The starting design was an 82-residue minibinder modelled against an integrase SAM-like N-terminal domain-containing protein from Gammaproteobacteria.

Target sequence: MITEKINKKPIIAEMREVMRRMNYAYKTENTYCDWVKRFIKFSGMKDRSELFEDSESKVETFLTDLTVRQNVAASTQNQAFNALVFLYKPKSKNRTTQPKKYQSKS

Starting design: MSLEELAKKIVETKDDEAYNEFKSKMFDLIASVKDPELKEDARYLLGWVEDKKFFEPEDPEKDWKEVKEVYDEVKEKYEKEQ

Backbone model:
Amino acid sequence: MITEKINKKPIIAEMREVMRRMNYAYKTENTYCDWVKRFIKFSGMKDRSELFEDSESKVETFLTDLTVRQNVAASTQNQAFNALVFLYKPKSKNRTTQPKKYQSKS
Amino acid sequence: MSLEELAKKIVETKDDEAYNEFKSKMFDLIASVKDPELKEDARYLLGWVEDKKFFEPEDPEKDWKEVKEVYDEVKEKYEKEQ
């Protein structure tokens, strides 16, 4: 019960706040949030905790679908990738914990 | 339909048309206000409405109460800027 309340933090609101504090342009903020919402819907996520379960697999599946099934341009897939990297970016300042392609490490 | 009425409809019914209208009006509002803190608060309000729309709801009345608190703070600042 208490754990469920903690896991219900407003993820998109927090993402917008962080991007604002990091001085991202509003257009970029909206683009990144739109990619995150598409990722959530594509993966069928209903609970915020699912973002942190098998994250690398979910991201890879989503990005592959963009290219293979939706035939999006490379620049469009890169935009989606960057948004998801930002979503999963660790709060730590330790550079060695960040994966080359994804930021889904705990 | 007002921003408040749109936000309430989105939170309670997850209505896609209301969300599209709300987002459009919020984009216009954010572009028109001058106070950087008000722009930030408006972006935060937009994010709250989006969280309630795209993740599983707990309770529509509780969810609206939470969003309403953020909405009222933005509304108060907006009215002062006029």
């Amino acid at each position: 019960m208490i754990t469920e309340k903690i896991n219900k933090k407003p993820i998109i609101a927090e993402m917008r706040e962080v991007m604002r504090r990091m001085n991202y342009a509003y257009k970029t903020e909206n683009t990144y949030c739109d990619w995150v919402k598409r990722f959530i819907k594509f993966s069928g996520m209903k609970d915020r905790s699912e973002l942190f379960e098998d994250s690398e697999s979910k991201v890879e599946t989503f990005l592959t679908d963009l290219t293979v099934r939706q035939n999006v341009a490379a620049s469009t897939q890169n935009q989606a990738f960057n948004a998801l990297v930002f979503l999963y970016k660790p709060k730590s300042k330790n550079r060695t914990t960040q994966p080359k392609k994804y930021q889904s490490k705990s | 339909m007002s921003l408040e009425e749109l936000a309430k409809k989105i939170v309670e019914t997850k209505d896609d048309e209301a969300y599209n209208e709300f987002k459009s009006k919020m984009f216009d509002l954010i572009a028109s206000v001058k106070d950087p803190e008000l722009k930030e608060d408006a972006r935060y309000l937009l994010g709250w409405v989006e969280d309630k729309k795209f993740f599983e709801p707990e309770d529509p009345e509780k969810d609206w109460k939470e969003v309403k608190e953020v909405y009222d703070e933005v509304k108060e600042k907006y009215e002062k800027e006029q």

The binder's third helix lay across the target from Arg20 to Lys41, also touching Pro10 through Ala13. Its second helix reached target Tyr26, Asn30, Asp34 and Lys37, while the loop after helix 3 set Phe55 against target Ile40 and Lys46 through Arg48. All structures and effects described here are model predictions, untested by experiment. Replacements were always made in the binder, each round starting from the best design so far, called the baseline.

## Round 1: Asp51Gln

The Asp51Gln variant was predicted to be a far better binder than the baseline. In helix 3, Asp51 had hydrogen-bonded to the target backbone at Ile11 through Ala13 and formed a salt bridge with Arg48, whereas glutamine only grazed Pro10 and Ile11. The binder shifted, bringing its loop against target Gly44 and Met45 and loosening its hold on Tyr26. This repositioning may explain the gain. Gln51 was retained.

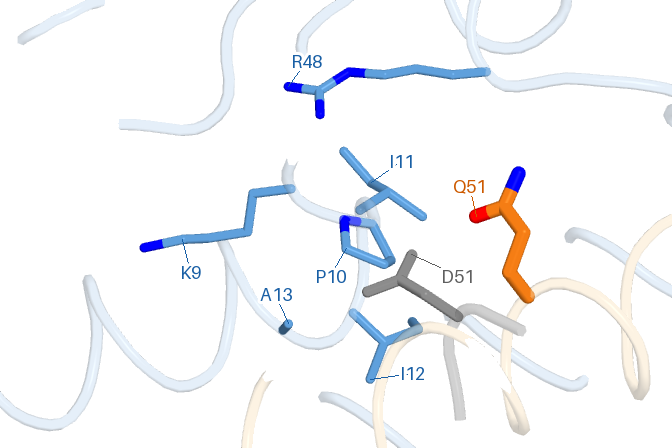
Asp51Gln near target Pro10, Ile11 and Arg48, with the old side chain gray, the new one orange and target residues blue. Dashes in these pictures mark polar contacts in a single prediction; some don't hold up in repeat predictions, and the text doesn't count them.

## Round 2: Phe54Asn

In terms of predicted binding, Phe54Asn was a large step backward. Phe54, in helix 3, had rested against target Lys37, and without it no reliable complex emerged. A small amide probably could not cover the lysine's hydrocarbon stem as the ring had.

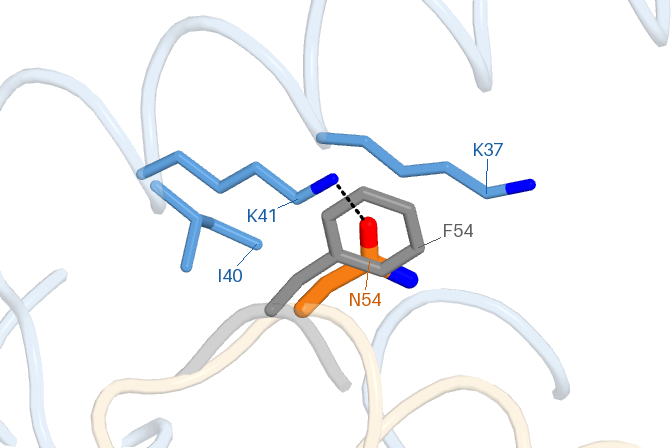
Phe54Asn beside target Lys37, Ile40 and Lys41.

## Round 3: Arg43Ile + Gln51Gly

Compared with the baseline, the binder carrying Arg43Ile + Gln51Gly showed a large loss of computed affinity. Its placement became uncertain. Isoleucine removed a positive charge from helix 3 beside target Arg20, while glycine removed a side chain near Pro10 and may have weakened the helix. Their effects could not be separated.

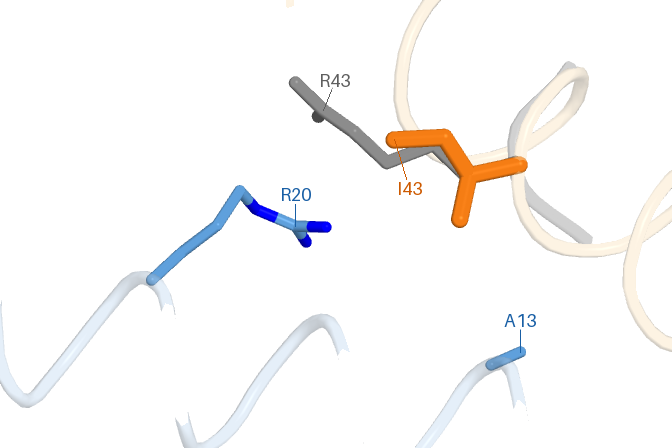
Arg43Ile near target Ala13 and Arg20, overlaid on the baseline pose.

## Round 4: Gln51Phe + Phe54Ser

Gln51Phe + Phe54Ser severely compromised predicted affinity. No dependable pose remained. Serine, like asparagine earlier, removed the ring covering target Lys37, which may have been enough, although a bulky phenylalanine beside Pro10 and Ile11 could also have interfered.

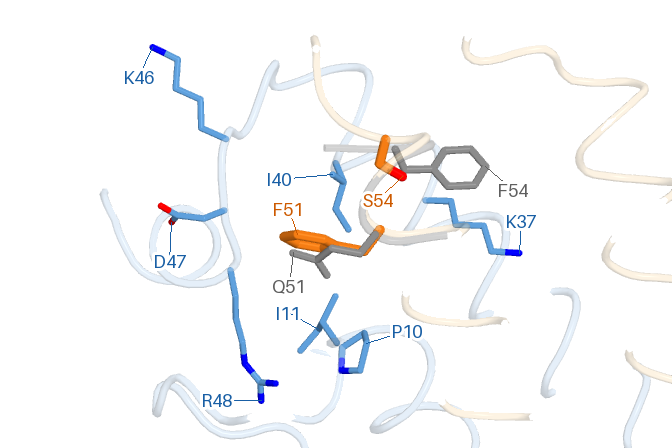
Gln51Phe + Phe54Ser near target Pro10, Ile11 and Lys37, overlaid on the baseline pose.

## Round 5: Phe55Val

What Phe55Val did was sharply reduce modelled binding. The loop's phenylalanine had nestled among target Ile11, Ile40 and Met45 through Arg48. Valine is also hydrophobic but was probably too short to fill this pocket, and the variant could not be placed with confidence.

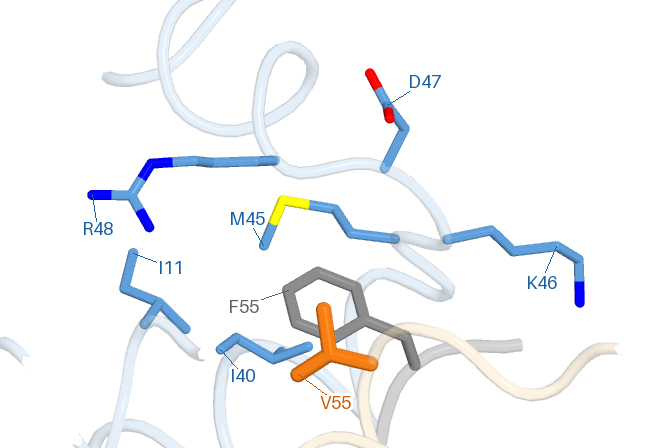
Phe55Val among target Ile11, Ile40, Met45 and Arg48.

## Round 6: Phe54Tyr + Phe55Asp

The Phe54Tyr + Phe55Asp variant was predicted to be a far worse binder than the baseline. It found no convincing position. Tyrosine preserved a ring for target Lys37, but aspartate offered a charge to the largely hydrophobic pocket. Aspartate was the likelier cause, though tyrosine was never tried alone.

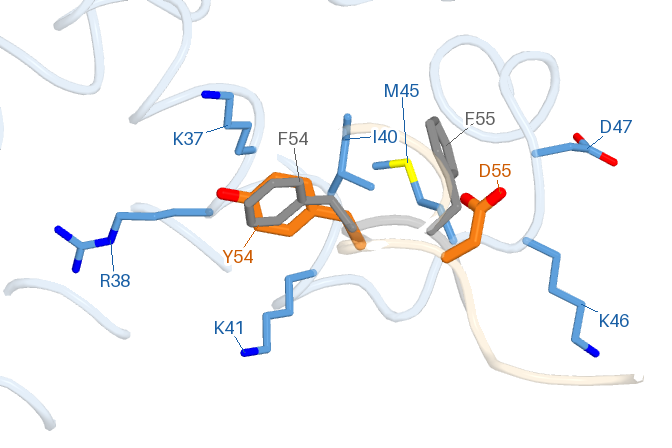
Phe54Tyr + Phe55Asp near target Lys37, Ile40 and Met45, overlaid on the baseline pose.

## Round 7: Arg43Asp + Gly47Ile

For computed binding, Arg43Asp + Gly47Ile was a major setback. Aspartate might have complemented target Arg20, yet no trustworthy complex formed. Gly47, in helix 3, had lain just against target Pro10 and Ala13, so a branched side chain may have obstructed their approach. Neither replacement was isolated.

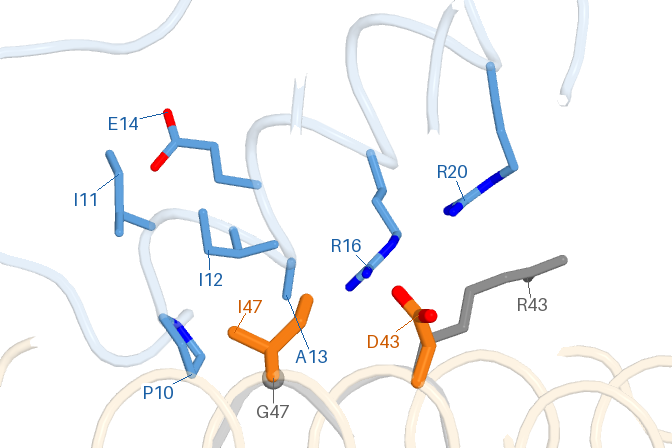
Arg43Asp + Gly47Ile near target Pro10, Ala13 and Arg20, overlaid on the baseline pose.

## Round 8: Glu56Lys

Relative to the baseline, the binder carrying Glu56Lys showed a gain in predicted affinity. This loop residue kept its backbone hydrogen bond to target Met45 and its contacts with Gly44 and Lys46, while losing its packing against Met45. The contacts did not explain the improvement. Lys56 joined the baseline.

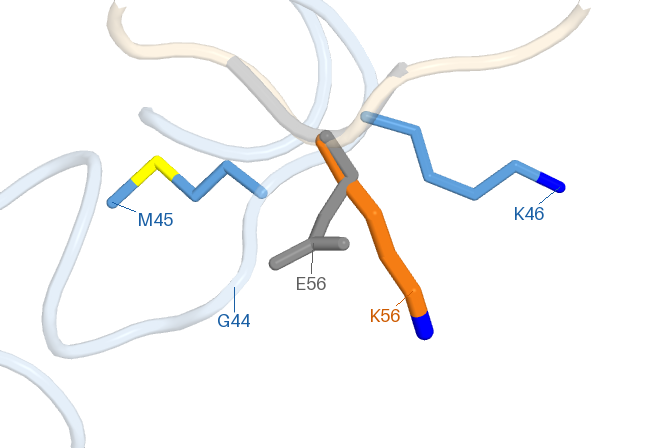
Glu56Lys beside target Gly44, Met45 and Lys46.

## Round 9: Phe27Leu

Phe27Leu greatly compromised modelled affinity. In helix 2, Phe27 had leaned on target Tyr26, which the smaller leucine only brushed. This baseline may have depended on that aromatic contact.

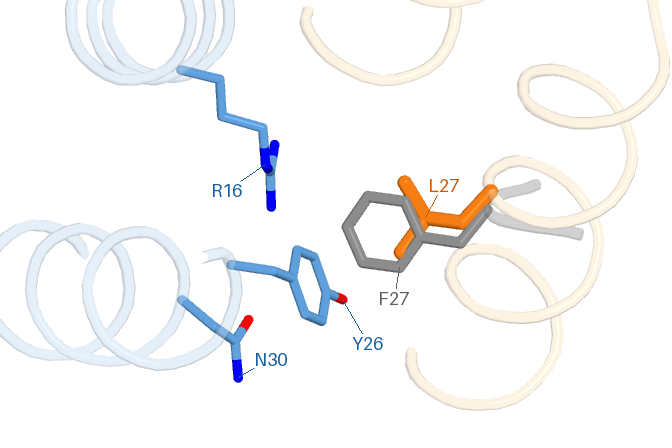
Phe27Leu near target Arg16, Tyr26 and Asn30.

## Round 10: Arg43Gln + Lys56Gln

The effect of Arg43Gln + Lys56Gln was to reduce predicted binding. Gln43 exchanged a like-charge encounter with target Arg20 for a hydrogen bond, and Gln56 kept the lysine's contacts. Neither change looked harmful, so the contacts left the loss unexplained.

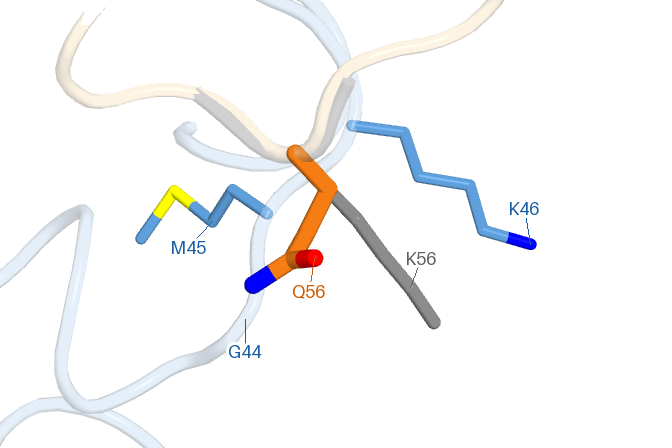
Lys56Gln beside target Gly44, Met45 and Lys46.

## Round 11: Glu50Asp

The Glu50Asp variant was computed to be a much worse binder than the baseline. From helix 3, Glu50 had formed salt bridges with target Arg16 and Lys37. The shorter aspartate touched Ile12 and kept only the Lys37 bridge. Binder Lys23 also lost its bridge to target Asp34, and Phe27 its contact with Tyr26. Leaving Arg16 without this acidic partner plausibly contributed.

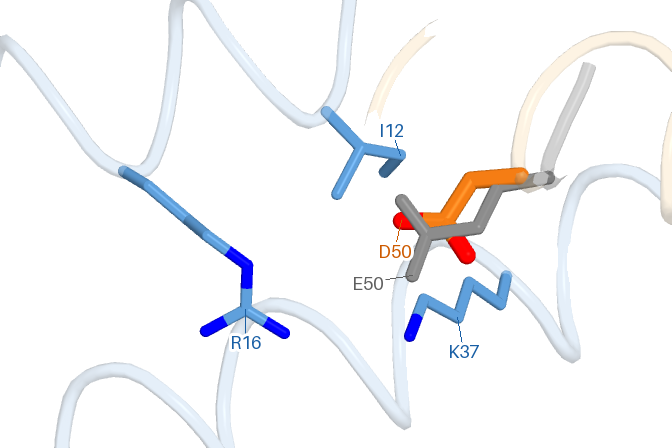
Glu50Asp among target Ile12, Arg16 and Lys37.

## Round 12: Lys23Glu + Arg43Ile

In terms of predicted binding, Lys23Glu + Arg43Ile was an improvement over the baseline. In helix 2, Lys23 had paired with target Asp34 but sat near the positive Arg16 and Lys37. Glutamate bridged to Lys37 instead, at the price of lying near Asp34. Ile43 packed against target Ala13, Arg16 and Arg20, although binder Glu40 lost a bridge to Arg20. Less crowding of positive charges probably helped, but neither replacement could be credited alone. Both were kept, and the result cast suspicion on glycine in round 3.

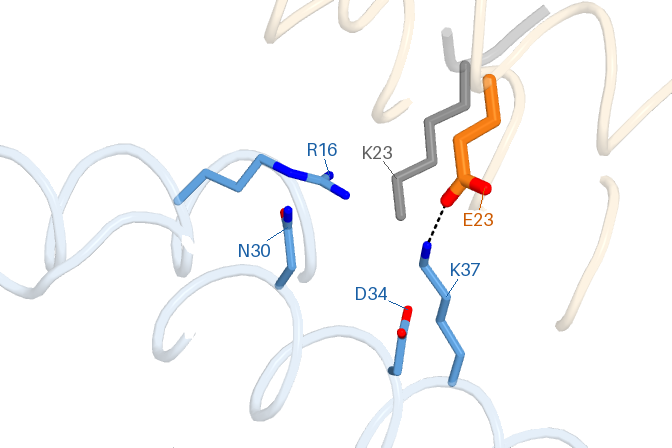
Lys23Glu near target Arg16, Asp34 and Lys37.

## Round 13: Ile43Tyr + Gln51Glu

Compared with the baseline, the binder carrying Ile43Tyr + Gln51Glu showed a loss of expected affinity. Tyrosine still met target Arg16 and Arg20 but no longer Ala13. Glutamate kept the Pro10 contact and added a hydrogen bond to the Ile11 backbone. Either poorer packing or the return of an acid at position 51 could have been responsible.

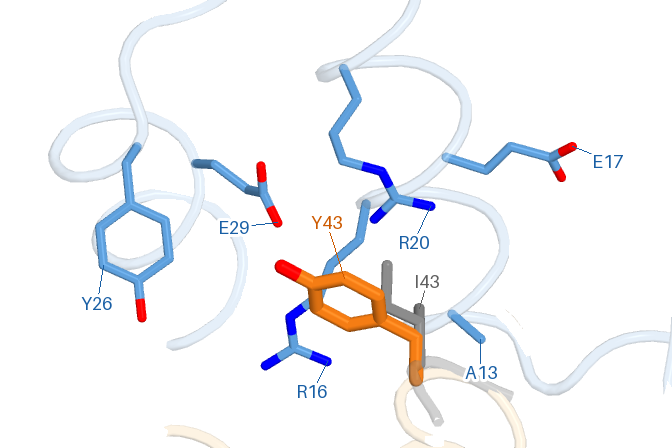
Ile43Tyr near target Ala13, Arg16 and Arg20.

## Round 14: Ile43Met + Phe55Asn

Ile43Met + Phe55Asn strongly compromised computed affinity. The binder had no well-defined position. Methionine remained hydrophobic, whereas asparagine withdrew the ring from the pocket at target Ile11 and Ile40. Given the result with valine, losing Phe55 was the more probable cause.

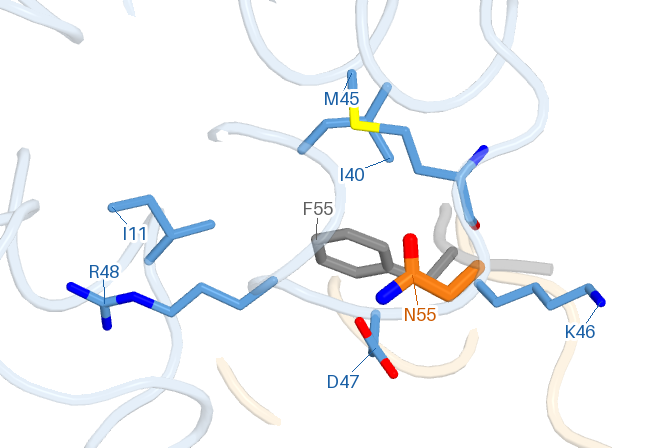
Phe55Asn near target Ile11, Ile40 and Met45, overlaid on the baseline pose.

## Round 15: Tyr19Arg

What Tyr19Arg did was markedly reduce predicted binding. Tyr19, in helix 2, had hydrogen-bonded to target Lys37. Arginine cannot accept that bond through its side chain and would be expected to repel the lysine, which may explain why no credible pose was found.

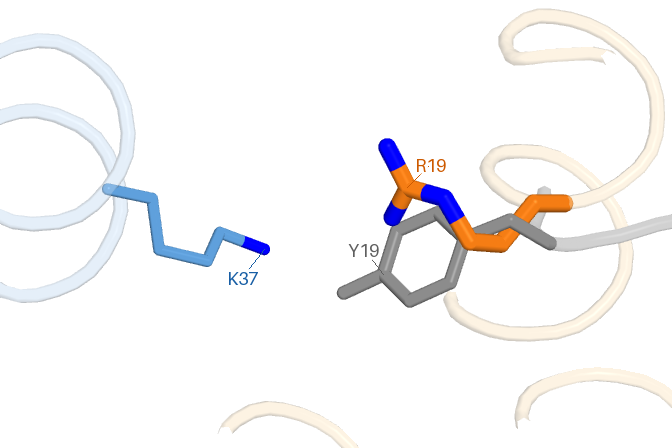
Tyr19Arg beside target Lys37.

## Round 16: Phe27Leu + Glu50Asp

The Phe27Leu + Glu50Asp variant was predicted to be a better binder than the baseline. Each replacement had been very damaging alone, but before Glu23 and Ile43 arrived. Asp50 again touched target Ile12 and bridged only to Lys37, but now Glu23 took up Arg16, plausibly compensating. Phe27 had by then moved from target Tyr26 to Arg16 and Asn30, and leucine lightly touched all three. The surrounding residues apparently changed what these replacements cost. Both were retained.

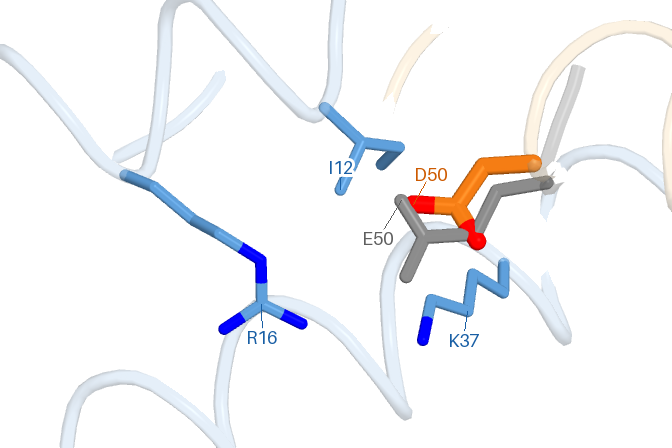
Glu50Asp among target Ile12, Arg16 and Lys37.

## The resulting design

The best design overall carried Lys23Glu + Phe27Leu + Arg43Ile + Glu50Asp + Asp51Gln + Glu56Lys. It was predicted to bind far better than the start, with a confidently modelled interface that also brought helix 4 against target Ile2 and Lys5.

Final design: MSLEELAKKIVETKDDEAYNEFESKMLDLIASVKDPELKEDAIYLLGWVDQKKFFKPEDPEKDWKEVKEVYDEVKEKYEKEQ

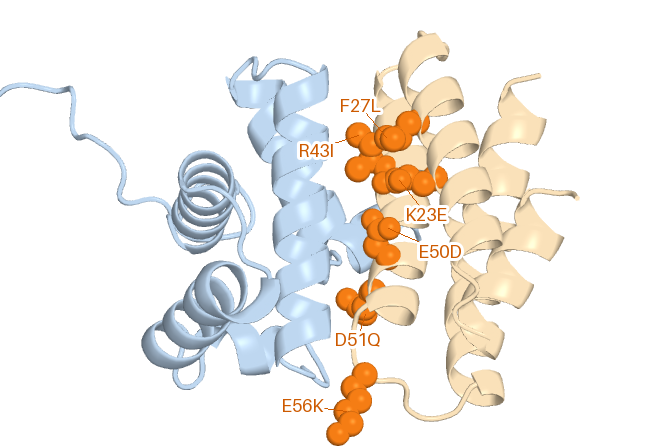
The final complex, with the target pale blue, the binder pale orange and side chains differing from the start as orange spheres.

## What this target wants

The predictions favored a binder anchored by Phe55 in the pocket formed by target Ile11, Ile40 and Met45 through Arg48, with Phe54 against Lys37 and Lys41. Every variant lacking either phenylalanine fared far worse. Beside them, binder position 56 held the target's Met45 backbone, with lysine preferred to glutamate.

The models also favored partners for the target's positive side chains: Tyr19 accepting a hydrogen bond from Lys37, and acids at binder positions 23 and 50 together serving Arg16 and Lys37. Neutral glutamine suited position 51, and the best designs had isoleucine at position 43 against target Ala13 and Arg20.

The predictions argued against small or polar residues at binder positions 54 and 55, arginine at 19, an acid at 51 and possibly bulk at 47. Shorter side chains at 27 and 50 were favored only as a pair, in a design where Glu23 could take over the salt bridge to target Arg16.